# Redesigning a nanobody against a cyanobacterial calcium-binding protein

The target, a calcium-binding protein from Cyanophyceae (possibly one domain of it): MGEDRITDFDIERDIILINRTTFTAIDSGDSFENVFATVTSNNDAATEDAVIVYNTDNGNLFYNQNGSDAGLGSGGVFVTLDNAPVVDADNFSFVG

The starting nanobody, numbered sequentially along its chain: QVQLVESGGGLVQAGGSLRLSCAASGRTDLIYLMGWFRQAPGKERDIVAAINTGDGSTYYADSVKGRFTISRDNAKNTVYLQMNSLKPEDTAVYYCNAKLFGEASNITIISWGQGTQVTVSS

Predicted complex (target, then binder):
């Protein structure tokens, strides 16, 4: 899985579409609050239980295939929001 | 990634016509689909029409087929919605959107415009 960079993400207008056929650790019944967490360092992302982890200091989005297990499995940074915006559920849509 | 600016909304009598425009700027090279959606008071935002920026194929909701036409000016990165034979039930805020691939193709980005009001009086 390569990494995308978004330099000018607009929290009022932009939505990240995440396809569960690629991000298979996300179950169709999970709420955003169950799959998403924030951290302030990349190291802390490795200890988060959430499937999607956002580093609010640098804008990195991590995919955590291991869930509650240590580390990130085969996942990692899949997109960086260079302007490190404050994002919430309205900025994501899960499909597939 | 992209900015979308709608124009052309307004007040029109039933049976009349309006043409909406949506001008795209920014990373328009990544756009693969542009479309029009509408939201009436108290209702969900529904698709109206869409156009593929590659092959030009189009989609229309059943409620607008034969009355509305979506088209694109490739040189200006602008999509249009020609709305003919307007009815009061077409009254809504009309939103333009675009779908873009990220350069690494991990994700899709959806970008929305602010919307333009269309009001059809009887």
């Amino acid at each position: 899985m390569g990494e995308d960079r978004i330099t000018d993400f607009d929290i009022e207008r932009d939505i990240i579409l995440i396809n569960r056929t690629t991000f298979t650790a996300i179950d169709s019944g999970d709420s955003f609050e169950n799959v998403f967490a924030t951290v302030t360092s990349n190291n802390d992302a490795a200890t988060e239980d959430a499937v999607i982890v956002y580093n609010t200091d640098n804008g990195n989005l991590f995919y955590n295939q291991n869930g509650s297990d240590a580390g990130l499995g085969s996942g990692g940074v899949f997109v960086t929001l260079d302007n490190a915006p404050v994002v919430d559920a309205d900025n994501f849509s899960f499909v597939g | 990634q992209v900015q979308l600016v709608e124009s052309g909304g307004g007040l029109v009598q039933a049976g009349g016509s309006l043409r909406l425009s949506c001008a795209a700027s920014g990373r328009t090279d990544l756009i693969y689909l542009m479309g029009w959606f509408r939201q009436a008071p108290g209702k969900e935002r529904d698709i109206v029409a869409a156009i593929n920026t590659g092959d030009g194929s189009t989609y229309y909701a059943d409620s607008v087929k034969g009355r509305f036409t979506i088209s694109r000016d490739n040189a200006k990165n602008t999509v249009y919605l020609q709305m003919n034979s307007l009815k009061p039930e077409d009254t809504a805020v009309y939103y333009c959107n675009a779908k873009l691939f990220g350069e690494a193709s991990n994700i899709t980005i959806i970008s929305w415009g602010q919307g333009t009001q269309v009001t059809v009086s009887s």

All structures and shifts in binding described here come from prediction, not experiment.

## Asparagine 106 to arginine

What happens if the binder's CDR3 loop carries arginine in place of asparagine 106? The modelled interaction gets weaker. Asn106 hydrogen-bonds to the target's Asp4 and the backbone of Gly2 and Phe78. The longer arginine gives up these bonds and merely rests against the target's Met1.

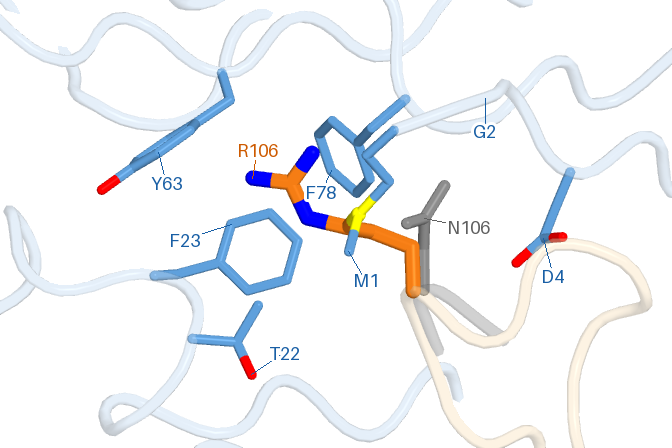
Asparagine 106 to arginine near Met1, Gly2, Asp4 and Phe78, with the old side chain gray, the new one orange and target residues blue. Throughout, dashed lines are the polar contacts of just the one model drawn; a bond that most other predictions lack is treated as absent in the text.

## Serine 105 to threonine, isoleucine 110 to aspartate

How do threonine at 105 and aspartate at 110 fare together? They are strongly disfavored by the calculation, which finds no reliable placement for the binder. Ser105 only grazes the target, whereas Ile110 lies against its Leu17. A charge on that hydrophobic surface is the likelier culprit, though neither change is isolated.

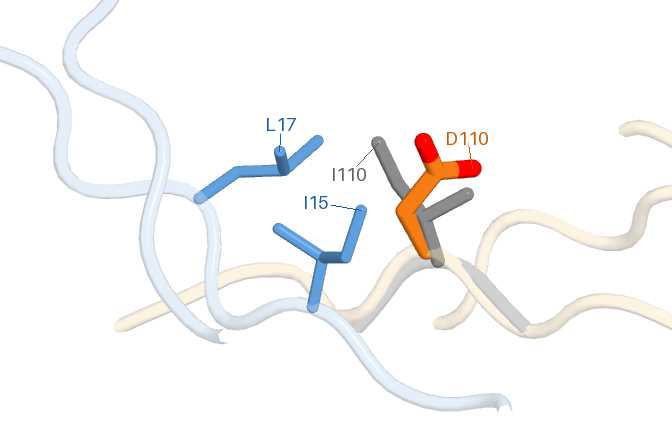
Isoleucine 110 to aspartate beside the target's Ile15 and Leu17.

## Serine 111 to glycine

Does the binder need the side chain of serine 111? Glycine is predicted to be severely damaging, and the binding mode becomes uncertain. Serine hydrogen-bonds to the target's Asp14. Glycine lacks the hydroxyl, and its flexibility may also loosen a stretch whose neighbors pair with the target's backbone.

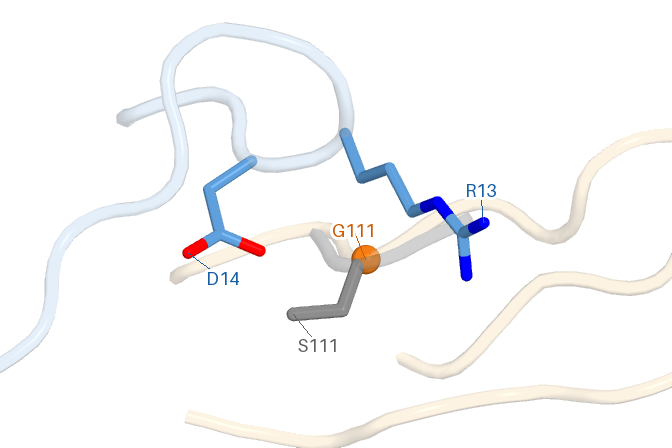
Serine 111 to glycine beside the target's Arg13 and Asp14.

## Alanine 104 to arginine, isoleucine 110 to leucine

What about arginine at 104 with leucine at 110? The pair is expected to enhance affinity and becomes the running best. Arg104 keeps alanine's contacts with the target's Gly2, Glu3 and Asp4, bringing positive charge to an acidic patch. Leu110 retains the backbone bond to the target's Ile15 and now touches both Ile15 and Leu17. Either change could contribute.

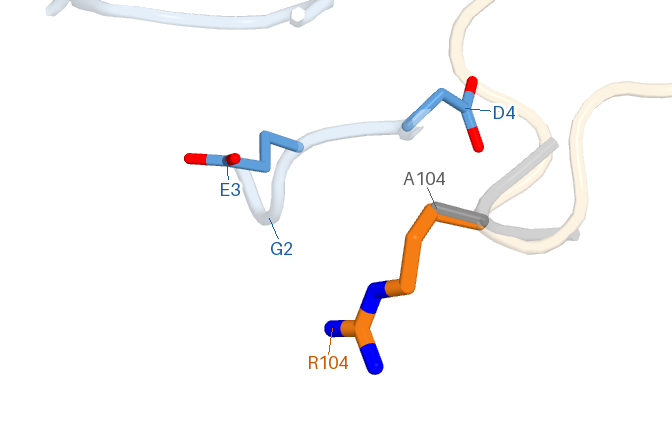
Alanine 104 to arginine beside the target's Gly2, Glu3 and Asp4.

## Isoleucine 109 to phenylalanine, serine 111 to tyrosine

How do aromatic rings at 109 and 111 compare? This candidate scores far below the running best and cannot be placed with confidence. Ile109 sits against the target's Ile6, and Ser111 bonds to its Asp14. One or both rings may be too bulky for these sites.

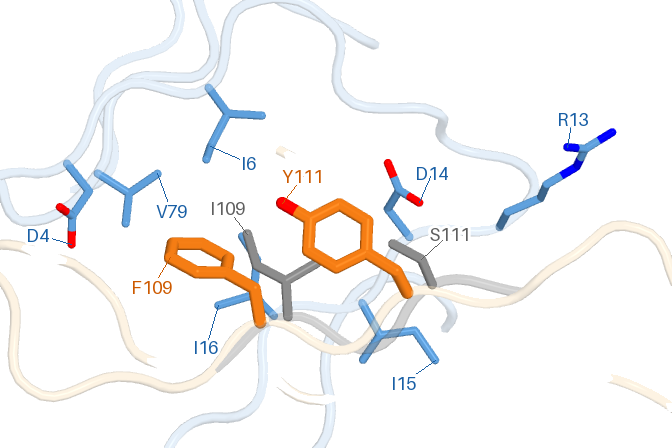
Isoleucine 109 to phenylalanine and serine 111 to tyrosine near the target's Ile6, Asp14 and Ile16.

## Glutamate 103 to alanine, asparagine 106 to serine, threonine 108 to serine

What comes of alanine at 103 and serines at 106 and 108? They are predicted to be tolerated, with no real gain, so the running best stays. Positions 103 and 108 keep their backbone bonds to the target's Asp4 and Leu17, which need no particular side chain. Ser106 trades asparagine's hydrogen bonds for contact with the target's Thr22.

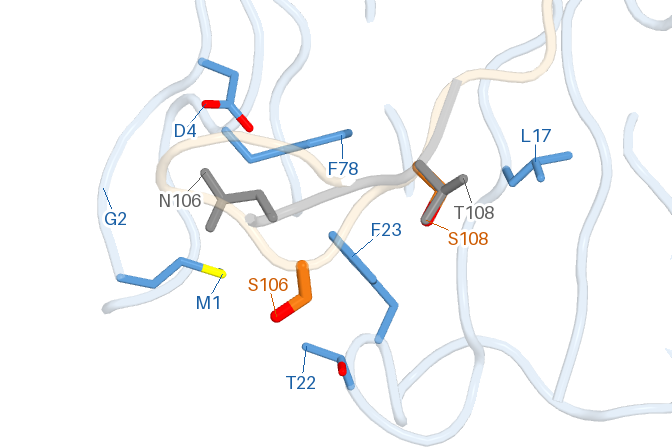
Asparagine 106 and threonine 108 to serine near the target's Gly2, Leu17 and Thr22.

## Leucine 110 to valine

What does valine do in place of leucine 110? It is expected to reduce affinity. The backbone bond survives, but the shorter side chain touches only the target's Leu17 and no longer covers Ile15, suggesting that reach matters here.

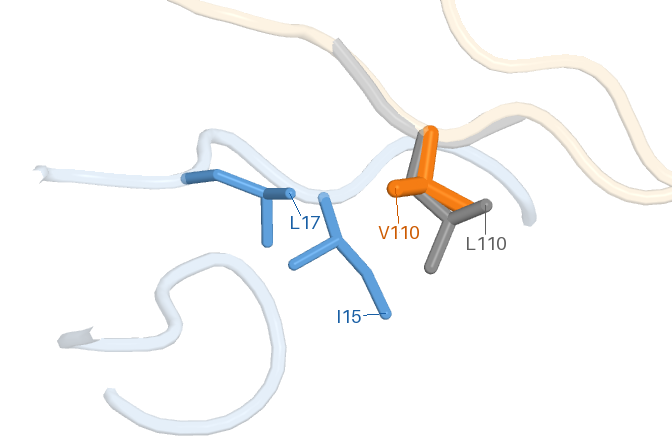
Leucine 110 to valine beside the target's Ile15 and Leu17.

## Arginine 104 to lysine, isoleucine 107 to tyrosine, leucine 110 to glutamate

How does the calculation treat lysine 104, tyrosine 107 and glutamate 110 together? It disfavors them. Lys104 loses contact with the target's Glu3, and Glu110 no longer packs against its Ile15. Tyr107 offers a side-chain hydrogen bond to the target's Asp4 but leaves Ile16 and Phe78. Lost hydrophobic contact is a plausible shared cost.

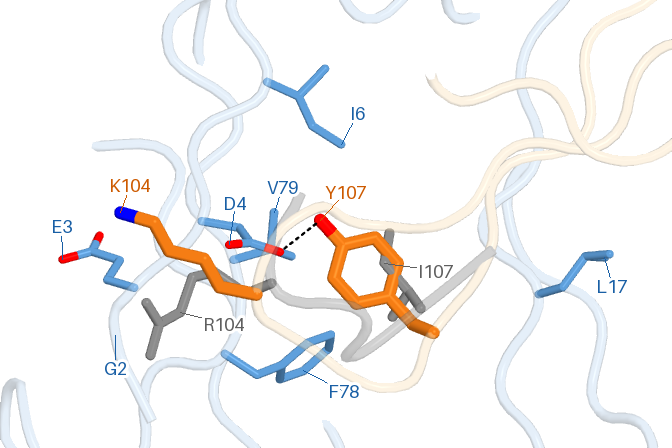
Isoleucine 107 to tyrosine and arginine 104 to lysine near the target's Glu3, Asp4, Phe78 and Val79.

## Glycine 102 to tyrosine

What follows when glycine 102 becomes tyrosine? The change is predicted to be advantageous and is carried forward. Glycine hardly meets the target, whereas the ring lies against its Asp4 and Ile6, apparently filling unused space. Other contacts shift too: the binder's Gln1 and Arg104 gain backbone bonds to the target's Thr7 and Gly2.

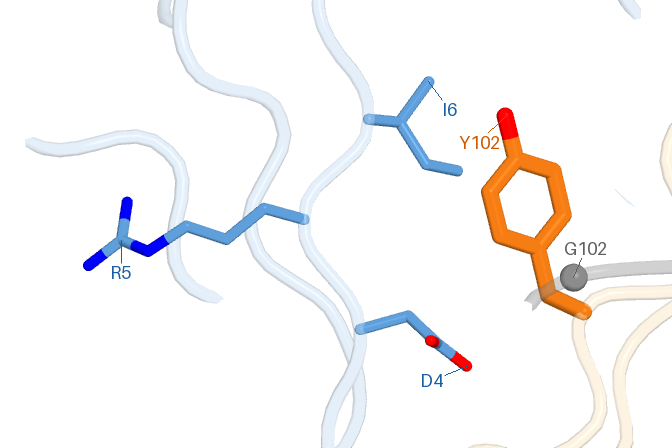
Glycine 102 to tyrosine beside the target's Asp4, Arg5 and Ile6.

## Serine 105 to glutamate

How does glutamate fare in place of serine 105? The modelled interaction gets much weaker. In the running best, Ser105 hydrogen-bonds to the target's Asp4 through both backbone and side chain. Glutamate loses both bonds and puts a negative charge beside that aspartate, probably repelling it.

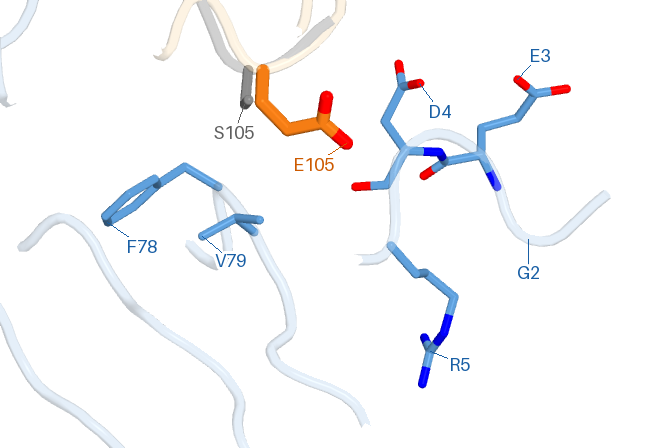
Serine 105 to glutamate near the target's Asp4, Phe78 and Val79.

## Phenylalanine 101 to tyrosine, tyrosine 102 to methionine, asparagine 106 to aspartate

Where do tyrosine 101, methionine 102 and aspartate 106 leave the design? It scores above the running best and replaces it. Position 101 has no lasting target contact before or after. Met102 stays against the target's Asp4 but leaves Ile6, and Asp106 keeps the hydrogen bond that asparagine now makes to the target's Thr22. The binder's Ile107 gains contact with the target's Ile16, but the contacts do not clearly explain the improvement.

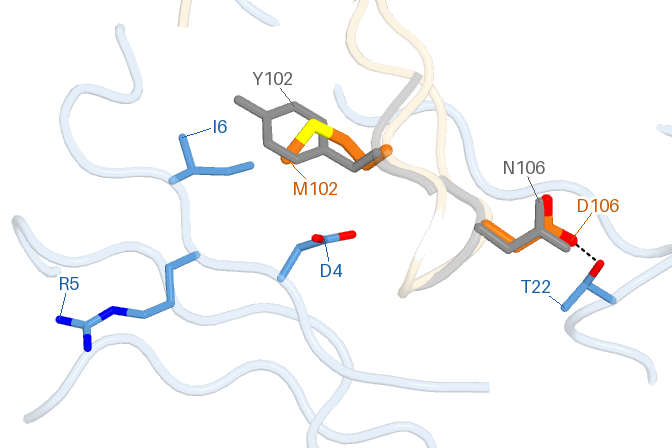
Tyrosine 102 to methionine and asparagine 106 to aspartate near the target's Asp4, Ile6 and Thr22.

## Leucine 110 to methionine

Can methionine stand in for leucine 110? It scores about level with the running best, which keeps leucine. Both side chains touch the target's Ile15 and Leu17, consistent with a site that wants hydrophobic reach more than one exact shape.

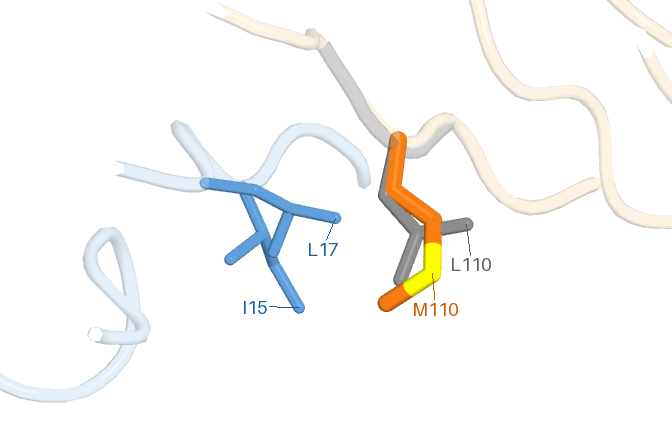
Leucine 110 to methionine beside the target's Ile15 and Leu17.

## Methionine 102 to asparagine, isoleucine 107 to tyrosine, threonine 108 to phenylalanine

What is the effect of asparagine 102, tyrosine 107 and phenylalanine 108? They are expected to reduce affinity sharply. Asn102 and Tyr107 both hydrogen-bond to the target's Asp4, and Phe108 stays on its Leu17. But position 107 leaves the target's Ile16, Phe23 and Phe78, and the binder's Arg104 loses its bonds to Gly2 and Asp4. The new polar contacts apparently cannot compensate.

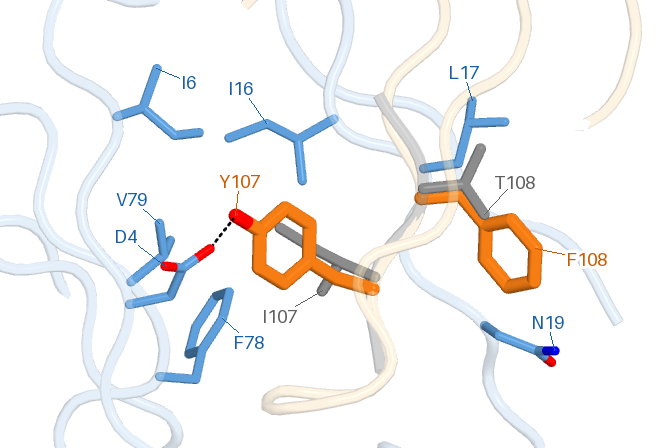
Isoleucine 107 to tyrosine and threonine 108 to phenylalanine near the target's Asp4, Ile16, Leu17 and Phe78.

## Arginine 104 to alanine, aspartate 106 to asparagine, leucine 110 to isoleucine

What if positions 104, 106 and 110 return to their starting residues? The candidate scores below the running best. Each gives up something on the target: Ala104 the hydrogen bond to Glu3's backbone, Asn106 the bond to Thr22, and Ile110 the packing against Ile15. Their shares of the loss cannot be separated.

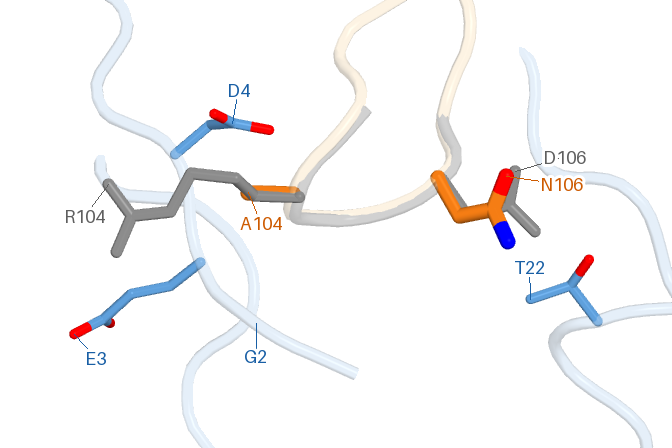
Arginine 104 to alanine and aspartate 106 to asparagine near the target's Gly2, Glu3 and Thr22.

## Aspartate 106 to histidine, threonine 108 to valine, isoleucine 109 to asparagine

How do histidine 106, valine 108 and asparagine 109 perform? They are predicted to be very damaging, and no dependable complex emerges. The original residues meet the target's Thr22, Leu17, and Ile6 and Ile16, respectively. Placing a polar amide against those two isoleucines is one plausible cause.

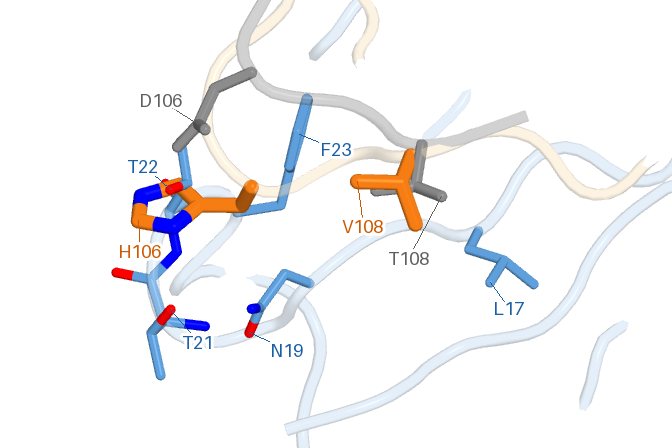
Aspartate 106 to histidine and threonine 108 to valine, laid onto the earlier design's pose near the target's Leu17, Thr22 and Phe23.

## Isoleucine 107 to methionine

Can methionine stand in for isoleucine 107? The change is disfavored by the calculation. Isoleucine nestles among the target's Ile16, Phe23, Phe78 and Val79, while methionine touches only the last two. Both are hydrophobic, so the compact, branched shape seems to matter.

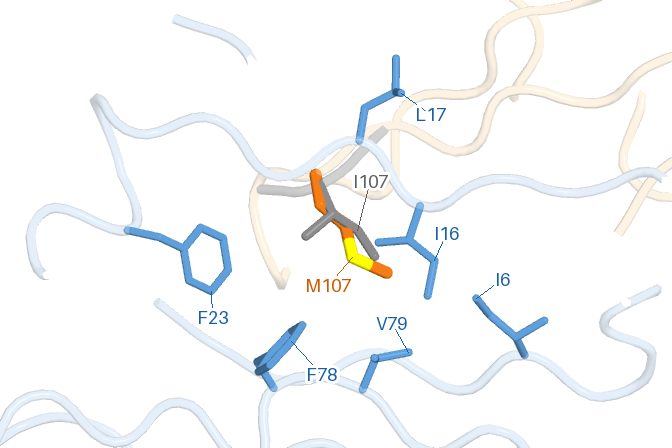
Isoleucine 107 to methionine among the target's Ile16, Phe23, Phe78 and Val79.

## Serine 105 to valine, threonine 108 to phenylalanine, serine 111 to asparagine

What do valine 105, phenylalanine 108 and asparagine 111 bring? The modelled interaction gets far weaker. Asn111 keeps the bond to the target's Asp14, and Phe108 adds contact with its Val95, but Val105 loses both bonds to Asp4. The binder's Arg104 gains a salt bridge with the target's Glu3 while losing backbone bonds to Gly2 and Asp4. Disruption around Asp4 may outweigh the gains.

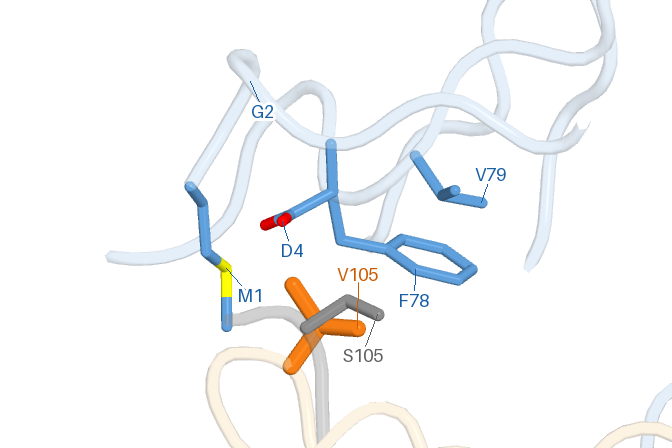
Serine 105 to valine near the target's Gly2, Asp4 and Phe78.

## What the predictions favor

The best design overall carries Tyr101, Met102, Arg104, Asp106 and Leu110. It scores far above the start, with a confidently predicted interface.

Its sequence: QVQLVESGGGLVQAGGSLRLSCAASGRTDLIYLMGWFRQAPGKERDIVAAINTGDGSTYYADSVKGRFTISRDNAKNTVYLQMNSLKPEDTAVYYCNAKLYMERSDITILSWGQGTQVTVSS

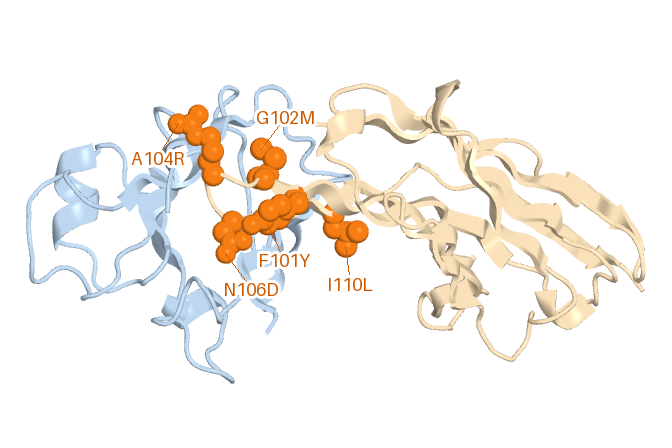
The final complex, with the target pale blue, the binder pale orange and side chains that differ from the start as orange spheres.

The predictions favor a binder whose CDR3 runs along the target like an extra strand, with binder positions 108, 110 and 112 pairing backbone to backbone with the target's Leu17, Ile15 and Arg13. Hydrophobic side chains support this pairing: isoleucine at 107 for the Ile16, Phe23, Phe78 and Val79 cluster, isoleucine at 109 against Ile6 and Ile16, and leucine or methionine at 110 to span Ile15 and Leu17.

At the polar contacts, they favor small serines at binder positions 105 and 111 for the target's Asp4 and Asp14, and a side chain such as tyrosine or methionine at 102 to cover Asp4. Arg104 beside the target's Gly2 and Glu3 and Asp106 at its Thr22 belong to the best combination, though neither is tested alone.

The calculation disfavors glutamate at 105, arginine at 106, methionine at 107, valine at 110 and glycine at 111. Aromatic rings at 107 to 109, or polar groups at 109 and 110, also look unpromising, though they appear only alongside other changes.